# Substitutions in a minibinder against a pentapeptide repeat-containing protein

The target is a pentapeptide repeat-containing protein from Sar.

Target sequence: MAEGTFKKVNFKEAVLSKAYAKAADFEGADFSNAVVDRVSFDGSNLKGSIFSNAVLSGTSFVGADLTDSDFTDTYMGEFNLRELCKNPTLKGTNPVTQAPTKESAGCK

Starting binder sequence: SEEFAEEVAKLAAKLVESKDEDEDIEIMEELMELAKKNGMSFAFLMNRLKHPKNKKLEKEFREAHKKLAQVIDEYGEAQQ

Predicted starting complex, target first:
């Protein structure tokens, strides 16, 4: 999946453990209810993506564009959450789910 | 519900005692289905096992959570 294009792809309920998804385009992709464990999305476009109810433990978003994403009710480790909340693009509102991005992740 | 907690506890006990990867995956799938039948996401169930509210089953649920996190890695590898 590295450096690929997956705009608006339906990954609902998919299992993507330990996958390499660096520098790829996932704009508007839907990972709701997915198991996305120990995946690297580093440098990827995740604008408007949906991770609601996903298992995200060990997953990295370093340098990813998280504008307008939805992280409602995810399972995530404390370290990964702190790193997620430091991402400066964690802002906006998801155009599909209407979730406010930063609040959906449970950031302060 | 108490009935839901008892069903989860049974599957959790099976998971902790399991020594077979295929059995681990089957038990994980049963837990995923049990959550779905009760209107819960698997992520929600994982959070409940990590932070149990049931004091009688606190240790059992935390042990099951630890094992289940390991099984998730195994499941993902098997799907690839």
């Amino acid at each position: 999946m590295a450096e690929g294009t997956f705009k608006k792809v339906n990954f609902k309920e998919a299992v993507l453990s330990k996958a390499y998804a660096k520098a790829a385009d996932f704009e508007g992709a839907d990972f709701s209810n997915a198991v996305v464990d120990r995946v690297s999305f580093d440098g990827s476009n995740l604008k408007g993506s949906i991770f609601s109810n996903a298992v995200l433990s060990g997953t990295s978003f370093v340098g990813a564009d998280l504008t307008d994403s939805d992280f409602t009710d995810t399972y995530m480790g404390e370290f990964n959450l702190r790193e997620l909340c430091k991402n400066p693009t964690l802002k906006g509102t998801n155009p599909v789910t209407q979730a406010p991005t930063k609040e959906s992740a449970g950031c302060k | 519900s108490e009935e839901f907690a008892e069903e989860v506890a049974k599957l959790a006990a099976k998971l902790v005692e399991s020594k077979d990867e295929d059995e681990d995956i089957e038990i994980m799938e049963e837990l995923m289905e049990l959550a779905k039948k009760n209107g819960m996401s698997f992520a929600f169930l994982m959070n409940r096992l990590k932070h149990p509210k049931n004091k009688k089953l606190e240790k059992e649920f935390r042990e099951a959570h630890k094992k289940l996190a390991q099984v998730i890695d195994e499941y993902g590898e098997a799907q690839q």

All structures and effects on binding described here come from computation, not experiment.

## Step 1: A to L at position 43

Binder A43, in helix 3, packs against target N53, T74 and Y75. Replacing it with L is computed to be unfavorable. The variant has no reliable placement on the target, possibly because leucine overfills a space suited to a methyl group. The starting design remains the running best.

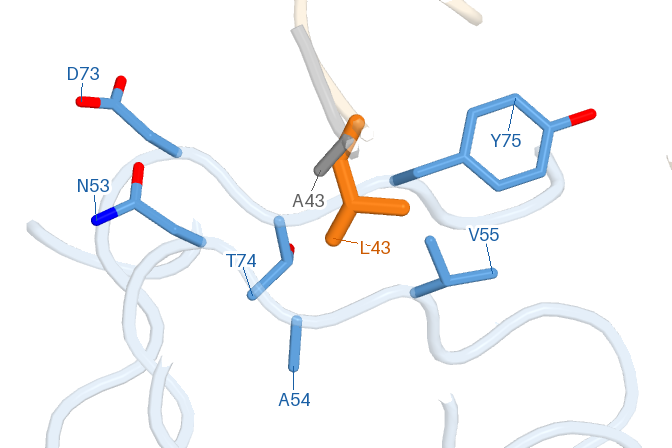
A to L at binder position 43, overlaid on the earlier pose near target N53, T74 and Y75, with the old side chain gray, the new one orange and target residues blue. Throughout, dashed lines are the polar contacts of just the one model drawn; a bond that most other predictions lack is treated as absent in the text.

## Step 2: A to I at position 43

Isoleucine takes the place of the same alanine, which rests on target N53, T74 and Y75. This variant underperforms in silico, and its pose is uncertain. Isoleucine branches right next to the backbone, which is probably hard to accommodate where the helix lies close to the target.

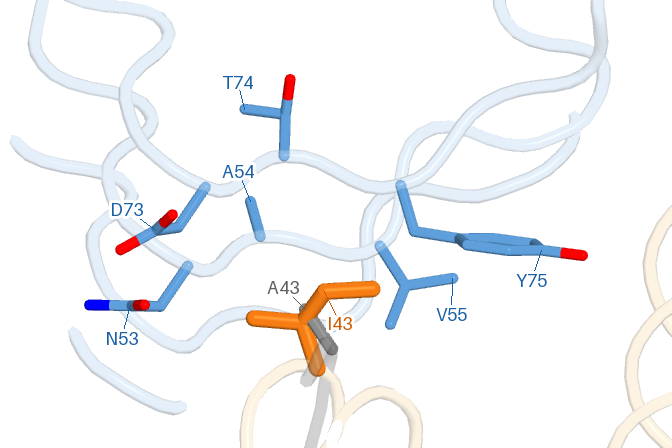
A to I at binder position 43, with target N53, T74 and Y75.

## Step 3: H to R at position 65

Binder H65, in helix 4, both hydrogen-bonds to target Y75 and packs against it. With R here, the design is expected to be a weaker binder, and no dependable complex emerges. Arginine can donate hydrogen bonds, but its long, flexible chain may not reproduce the geometry of the compact histidine ring.

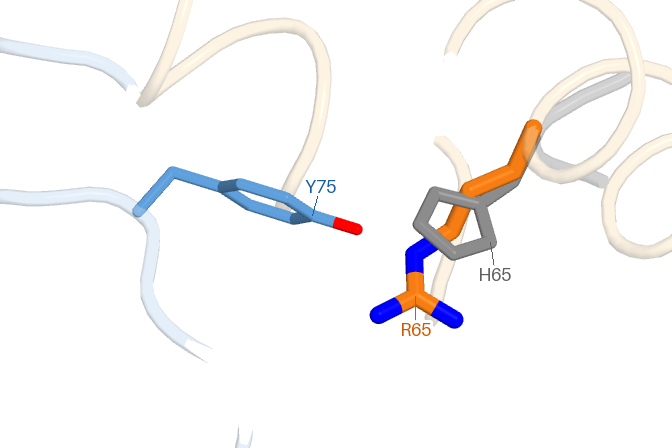
H to R at binder position 65, overlaid on the earlier pose beside target Y75.

## Step 4: A to S at position 43 and M to R at position 46

Both binder residues lie in helix 3 and touch target Y75, and A43 also meets N53 and T74. The double substitution is computed to be unfavorable, leaving the binding mode unresolved. Making both side chains more polar may spoil the packing around the tyrosine, though their effects cannot be separated.

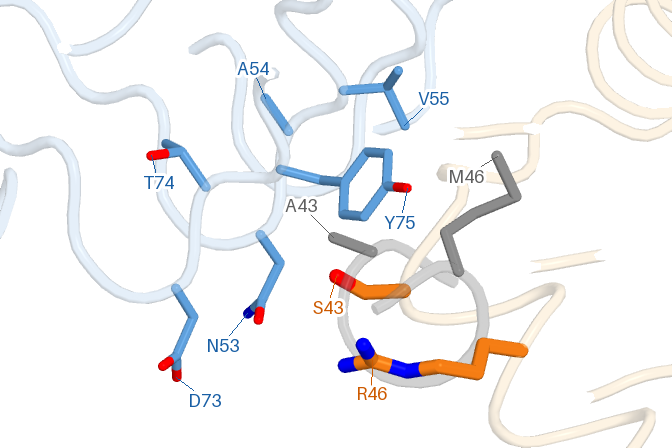
A to S at binder position 43 and M to R at position 46, with target N53, T74 and Y75.

## Step 5: S to E at position 41

Binder S41 sits in the loop before helix 3, against target N53. The glutamate variant underperforms the running best in silico and cannot be positioned with confidence. A longer side chain may fit poorly here, and its charge could also be repelled by target D73 nearby.

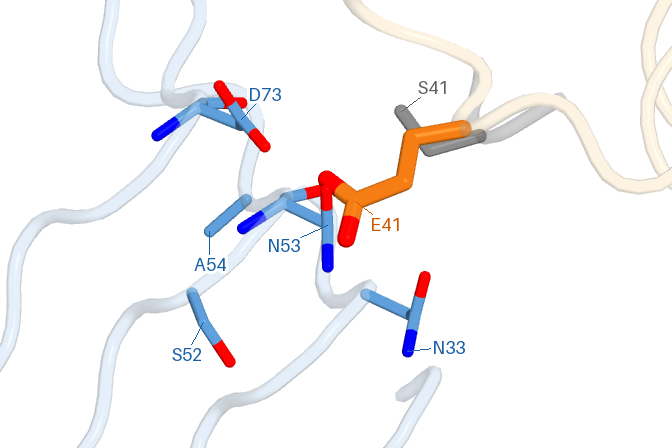
S to E at binder position 41, overlaid on the earlier pose near target N33, N53 and D73.

## Step 6: H to F at position 65

Phenylalanine replaces the binder histidine that packs against target Y75 and hydrogen-bonds to it. A weaker binder is expected, with no well-defined pose. Phenylalanine keeps a ring but cannot form the hydrogen bond. Taken with the arginine result, this suggests that the site needs compact shape and polarity together.

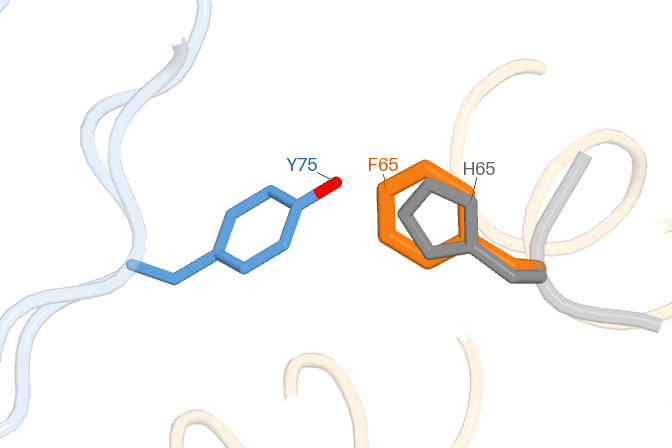
H to F at binder position 65, overlaid on the earlier pose beside target Y75.

## Step 7: A to G at position 43

This substitution removes the methyl group that binder A43 sets against target N53, T74 and Y75. It is computed to be unfavorable, and the docking becomes uncertain. Glycine probably gives up packing and makes helix 3 less stable. Since larger residues also fare worse, alanine appears closely matched to the space.

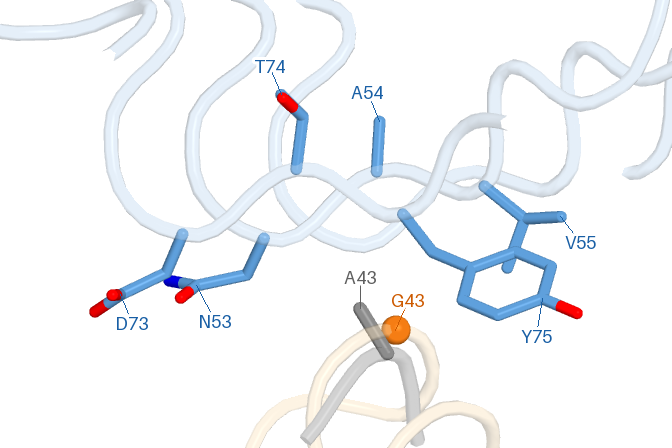
A to G at binder position 43, with target N53, T74 and Y75.

## Step 8: A to S at position 43 and Q to M at position 80

Binder A43 contacts target N53, T74 and Y75, while the terminal Q80 hydrogen-bonds to the backbone of target S17. Together the substitutions underperform in silico and yield no trustworthy pose. Serine adds a hydroxyl at a seemingly snug site, and methionine lacks glutamine's hydrogen-bonding amide. Either could be responsible.

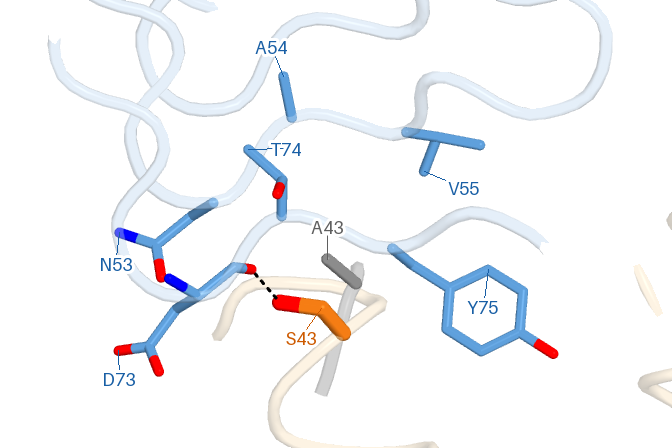
A to S at binder position 43, with target N53, T74 and Y75.

## Step 9: F to Y at position 42

Binder F42, in helix 3, only grazes target V35 and V55. The tyrosine variant is expected to be a weaker binder, and its placement is unreliable. Such light contacts do not explain the result, although the ring may have a role in the binder's own packing. The starting design is still the running best.

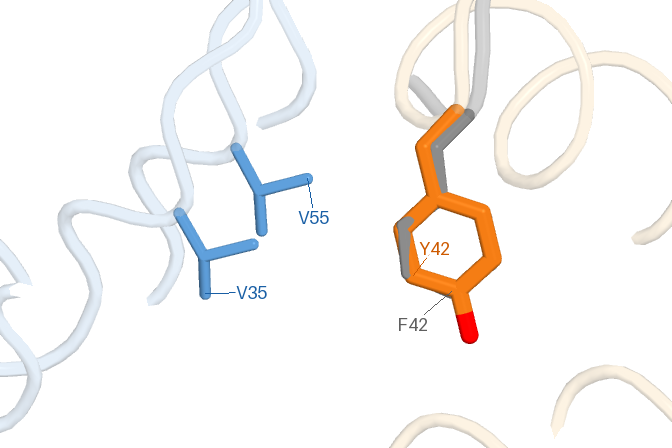
F to Y at binder position 42, with target V35 and V55.

## Step 10: D to H at position 73

Binder D73, in helix 4, packs against target R38 and forms a salt bridge with it, but also lies close to the like-charged target D37. The histidine variant outperforms the starting design in silico and becomes the running best.

H73 still packs against R38 and now hydrogen-bonds to it. Elsewhere, binder Q79 gains contact with target V15. The likely advantage is that a largely neutral, polar ring relieves the repulsion from D37 while still engaging R38, which appears to be worth more than the lost salt bridge.

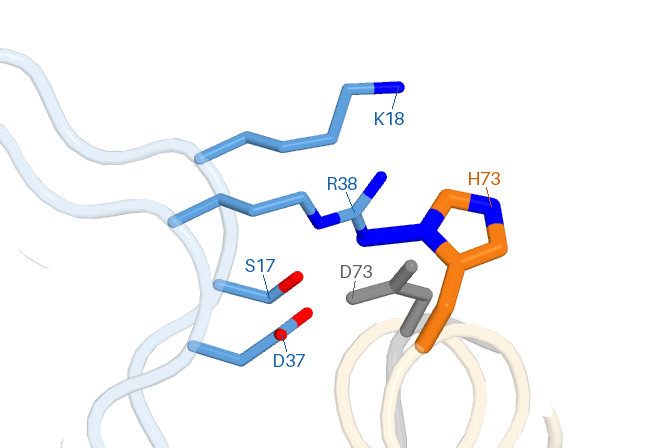
D to H at binder position 73, with target D37 and R38.

## Step 11: F to I at position 42 and A to E at position 43

In the new running best, binder F42 brushes target V55, and A43 packs against target N53, T74 and Y75. The pair is computed to be strongly unfavorable, with no credible pose. A large, charged residue at position 43 plausibly fits badly, but the loss of the neighboring aromatic ring may contribute too.

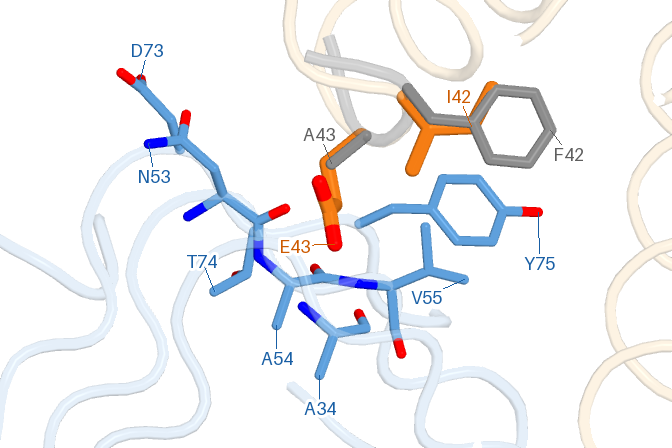
F to I at binder position 42 and A to E at position 43, overlaid on the earlier pose near target N53, V55, T74 and Y75.

## Step 12: M to V at position 46

Binder M46 lays its flexible side chain against target Y75. With valine instead, a much weaker binder is expected, and the complex is poorly defined. Valine is also hydrophobic, but it is shorter and less suited to a helix, so reach and shape probably matter as well as nonpolar character.

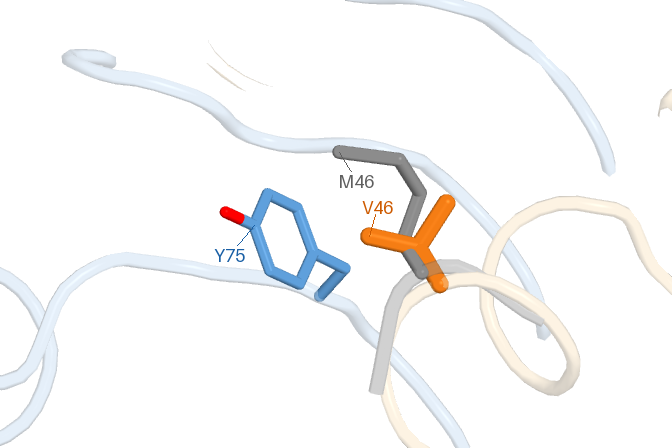
M to V at binder position 46, with target Y75.

## Step 13: H to I at position 73

Binder H73 hydrogen-bonds to target R38 and packs against it. Isoleucine underperforms by a wide margin in silico, giving no settled pose. Like histidine it avoids a negative charge beside target D37, but it offers this charged patch no polar group. Removing the repulsion thus seems insufficient on its own.

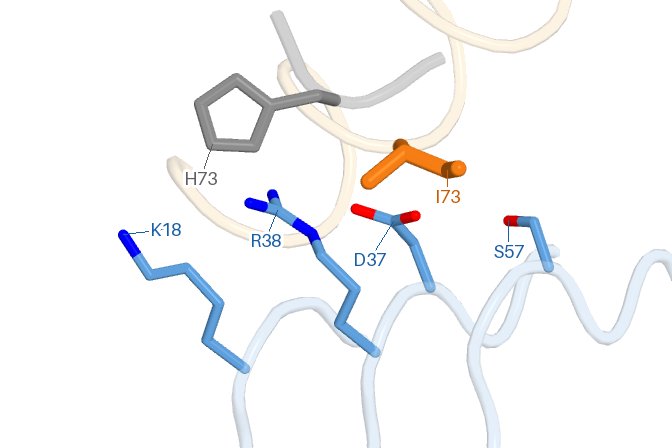
H to I at binder position 73, overlaid on the earlier pose near target D37 and R38.

## Step 14: M to W at position 46 and E to L at position 77

Binder M46 rests on target Y75, and binder E77, in helix 4, forms a salt bridge with target K18. This combination is computed to be highly unfavorable, and the model finds no convincing arrangement. Tryptophan may crowd the tyrosine, while leucine cannot pair with a charge. The step does not isolate either effect.

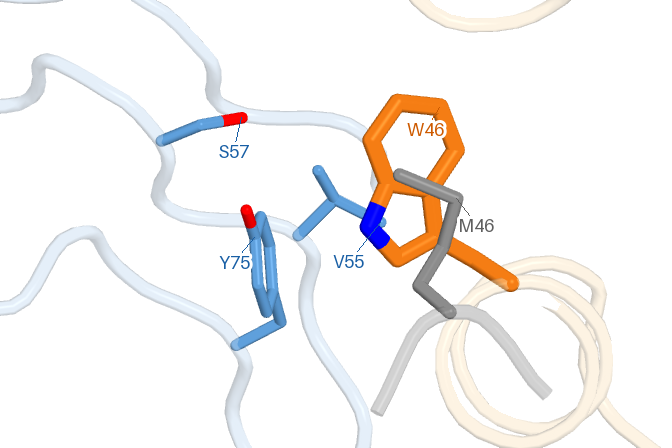
M to W at binder position 46, with target V55, S57 and Y75.

## Step 15: S to Y at position 41

In the running best, binder S41 hydrogen-bonds to target N53 as well as packing against it. The tyrosine variant is expected to be a far weaker binder and lacks a reliable pose. Its hydroxyl sits much farther from the backbone than serine's. As with glutamate, the side chain is probably too long for this close contact.

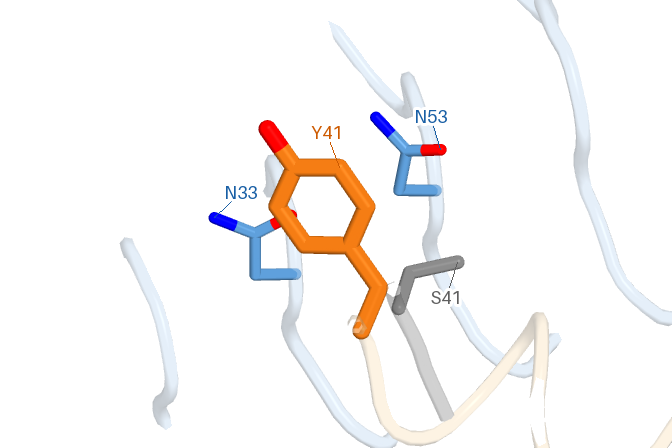
S to Y at binder position 41, with target N33 and N53.

## Step 16: H to K at position 73

Lysine replaces the binder histidine that packs and hydrogen-bonds against target R38. In silico it underperforms severely, and its position on the target is undetermined. Lysine could in principle pair with target D37, but it would bring a positive charge close to R38. Between these opposite charges, a neutral polar residue seems to fit better than either an acid or a base.

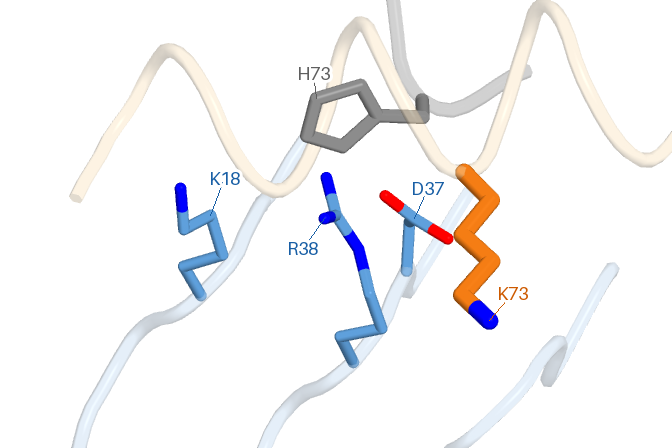
H to K at binder position 73, overlaid on the earlier pose near target K18, D37 and R38.

## Step 17: G to L at position 76

Binder G76, in helix 4, makes only glancing contact with target V15 and S17. Introducing leucine is computed to be very unfavorable, and no clear binding mode remains. The helix probably passes too close to the target for a side chain this large. The running best still differs from the start only by H73.

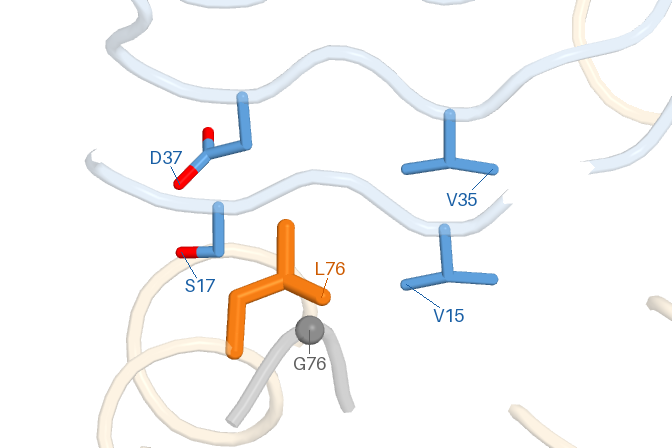
G to L at binder position 76, with target V15, S17, V35 and D37.

## Step 18: K to R at position 50

Binder K50, in helix 3, lies at the edge of contact with target Y75, M76, G77 and E78. The arginine variant outperforms the running best in silico by a large margin and replaces it, keeping H73.

R50 packs against target Y75 and hydrogen-bonds to the backbone of target M76. Both residues are positively charged, so the gain probably comes from arginine's longer reach and flat guanidinium group, which can lie against a ring while donating hydrogen bonds.

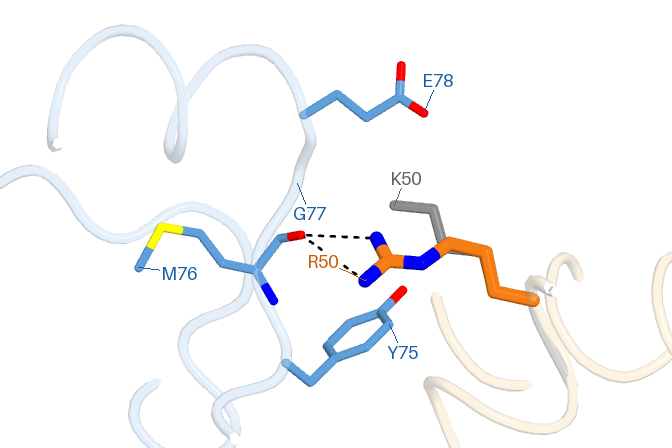
K to R at binder position 50, with target Y75, M76, G77 and E78.

## Step 19: G to A at position 76 and E to D at position 77

Binder G76 skims target V15 and S17, and in the current running best binder E77 forms its salt bridge with target R38. The doubly substituted design is expected to be a stronger binder, and both changes are carried forward.

A76 packs against target D37. D77 forms salt bridges with both target K18 and R38 and hydrogen-bonds to target S17. Alanine may steady the helix and fill a gap too small for leucine, while the shorter acid may sit better between the basic residues. Neither substitution is tested alone, so the credit belongs to the pair.

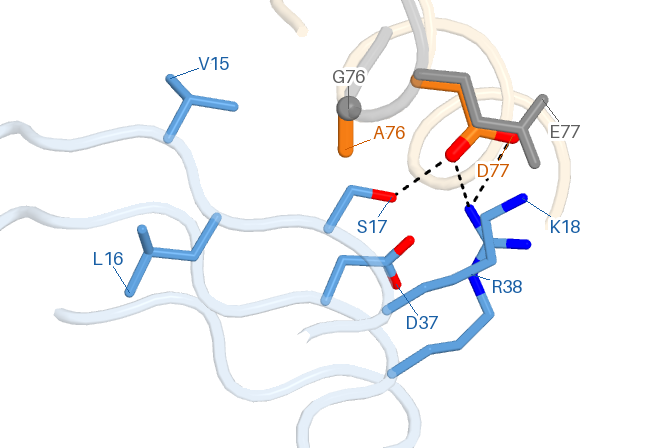
G to A at binder position 76 and E to D at position 77, with target S17, K18, D37 and R38.

## The final design

The best design overall carries R50, H73, A76 and D77. It is expected to be a much stronger binder than the starting design, and its interface is predicted with confidence.

Final binder sequence: SEEFAEEVAKLAAKLVESKDEDEDIEIMEELMELAKKNGMSFAFLMNRLRHPKNKKLEKEFREAHKKLAQVIHEYADAQQ

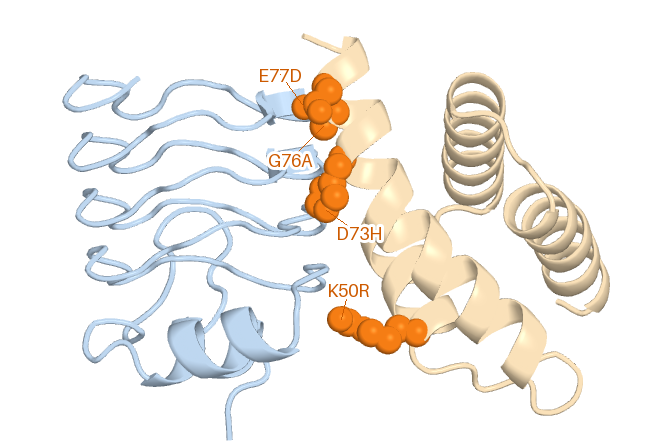
The final complex, with the target pale blue, the binder pale orange and the side chains that differ from the start as orange spheres.

## What this target wants from a binder

The predictions favor a binder that engages two patches. Around target Y75, they favor a small alanine at binder position 43, a flexible methionine at 46, an arginine at 50 that also reaches the target backbone, and a hydrogen-bonding histidine at 65. Next to these, a short serine at 41 meets target N53. Binder N47, never varied here, packs against target Y75 and hydrogen-bonds to the backbone of T74.

At the charged patch formed by target K18, D37 and R38, the predictions favor histidine at binder position 73, which in the final model hydrogen-bonds to both D37 and R38. They also favor alanine at 76 together with aspartate at 77. Binder I72, Y75, Q79 and Q80 extend this surface over target D37, V15 and S17, although none is tested on its own.

The computed results argue against bulk at binder positions 41, 43 and 76, glycine at 43, a short branched residue at 46, and charged or purely hydrophobic residues at 65 and 73. F42 also appears best retained, despite its slight contact. Overall, the predictions favor small side chains where the binder runs close to the target, and polar groups shaped to pack and hydrogen-bond at once.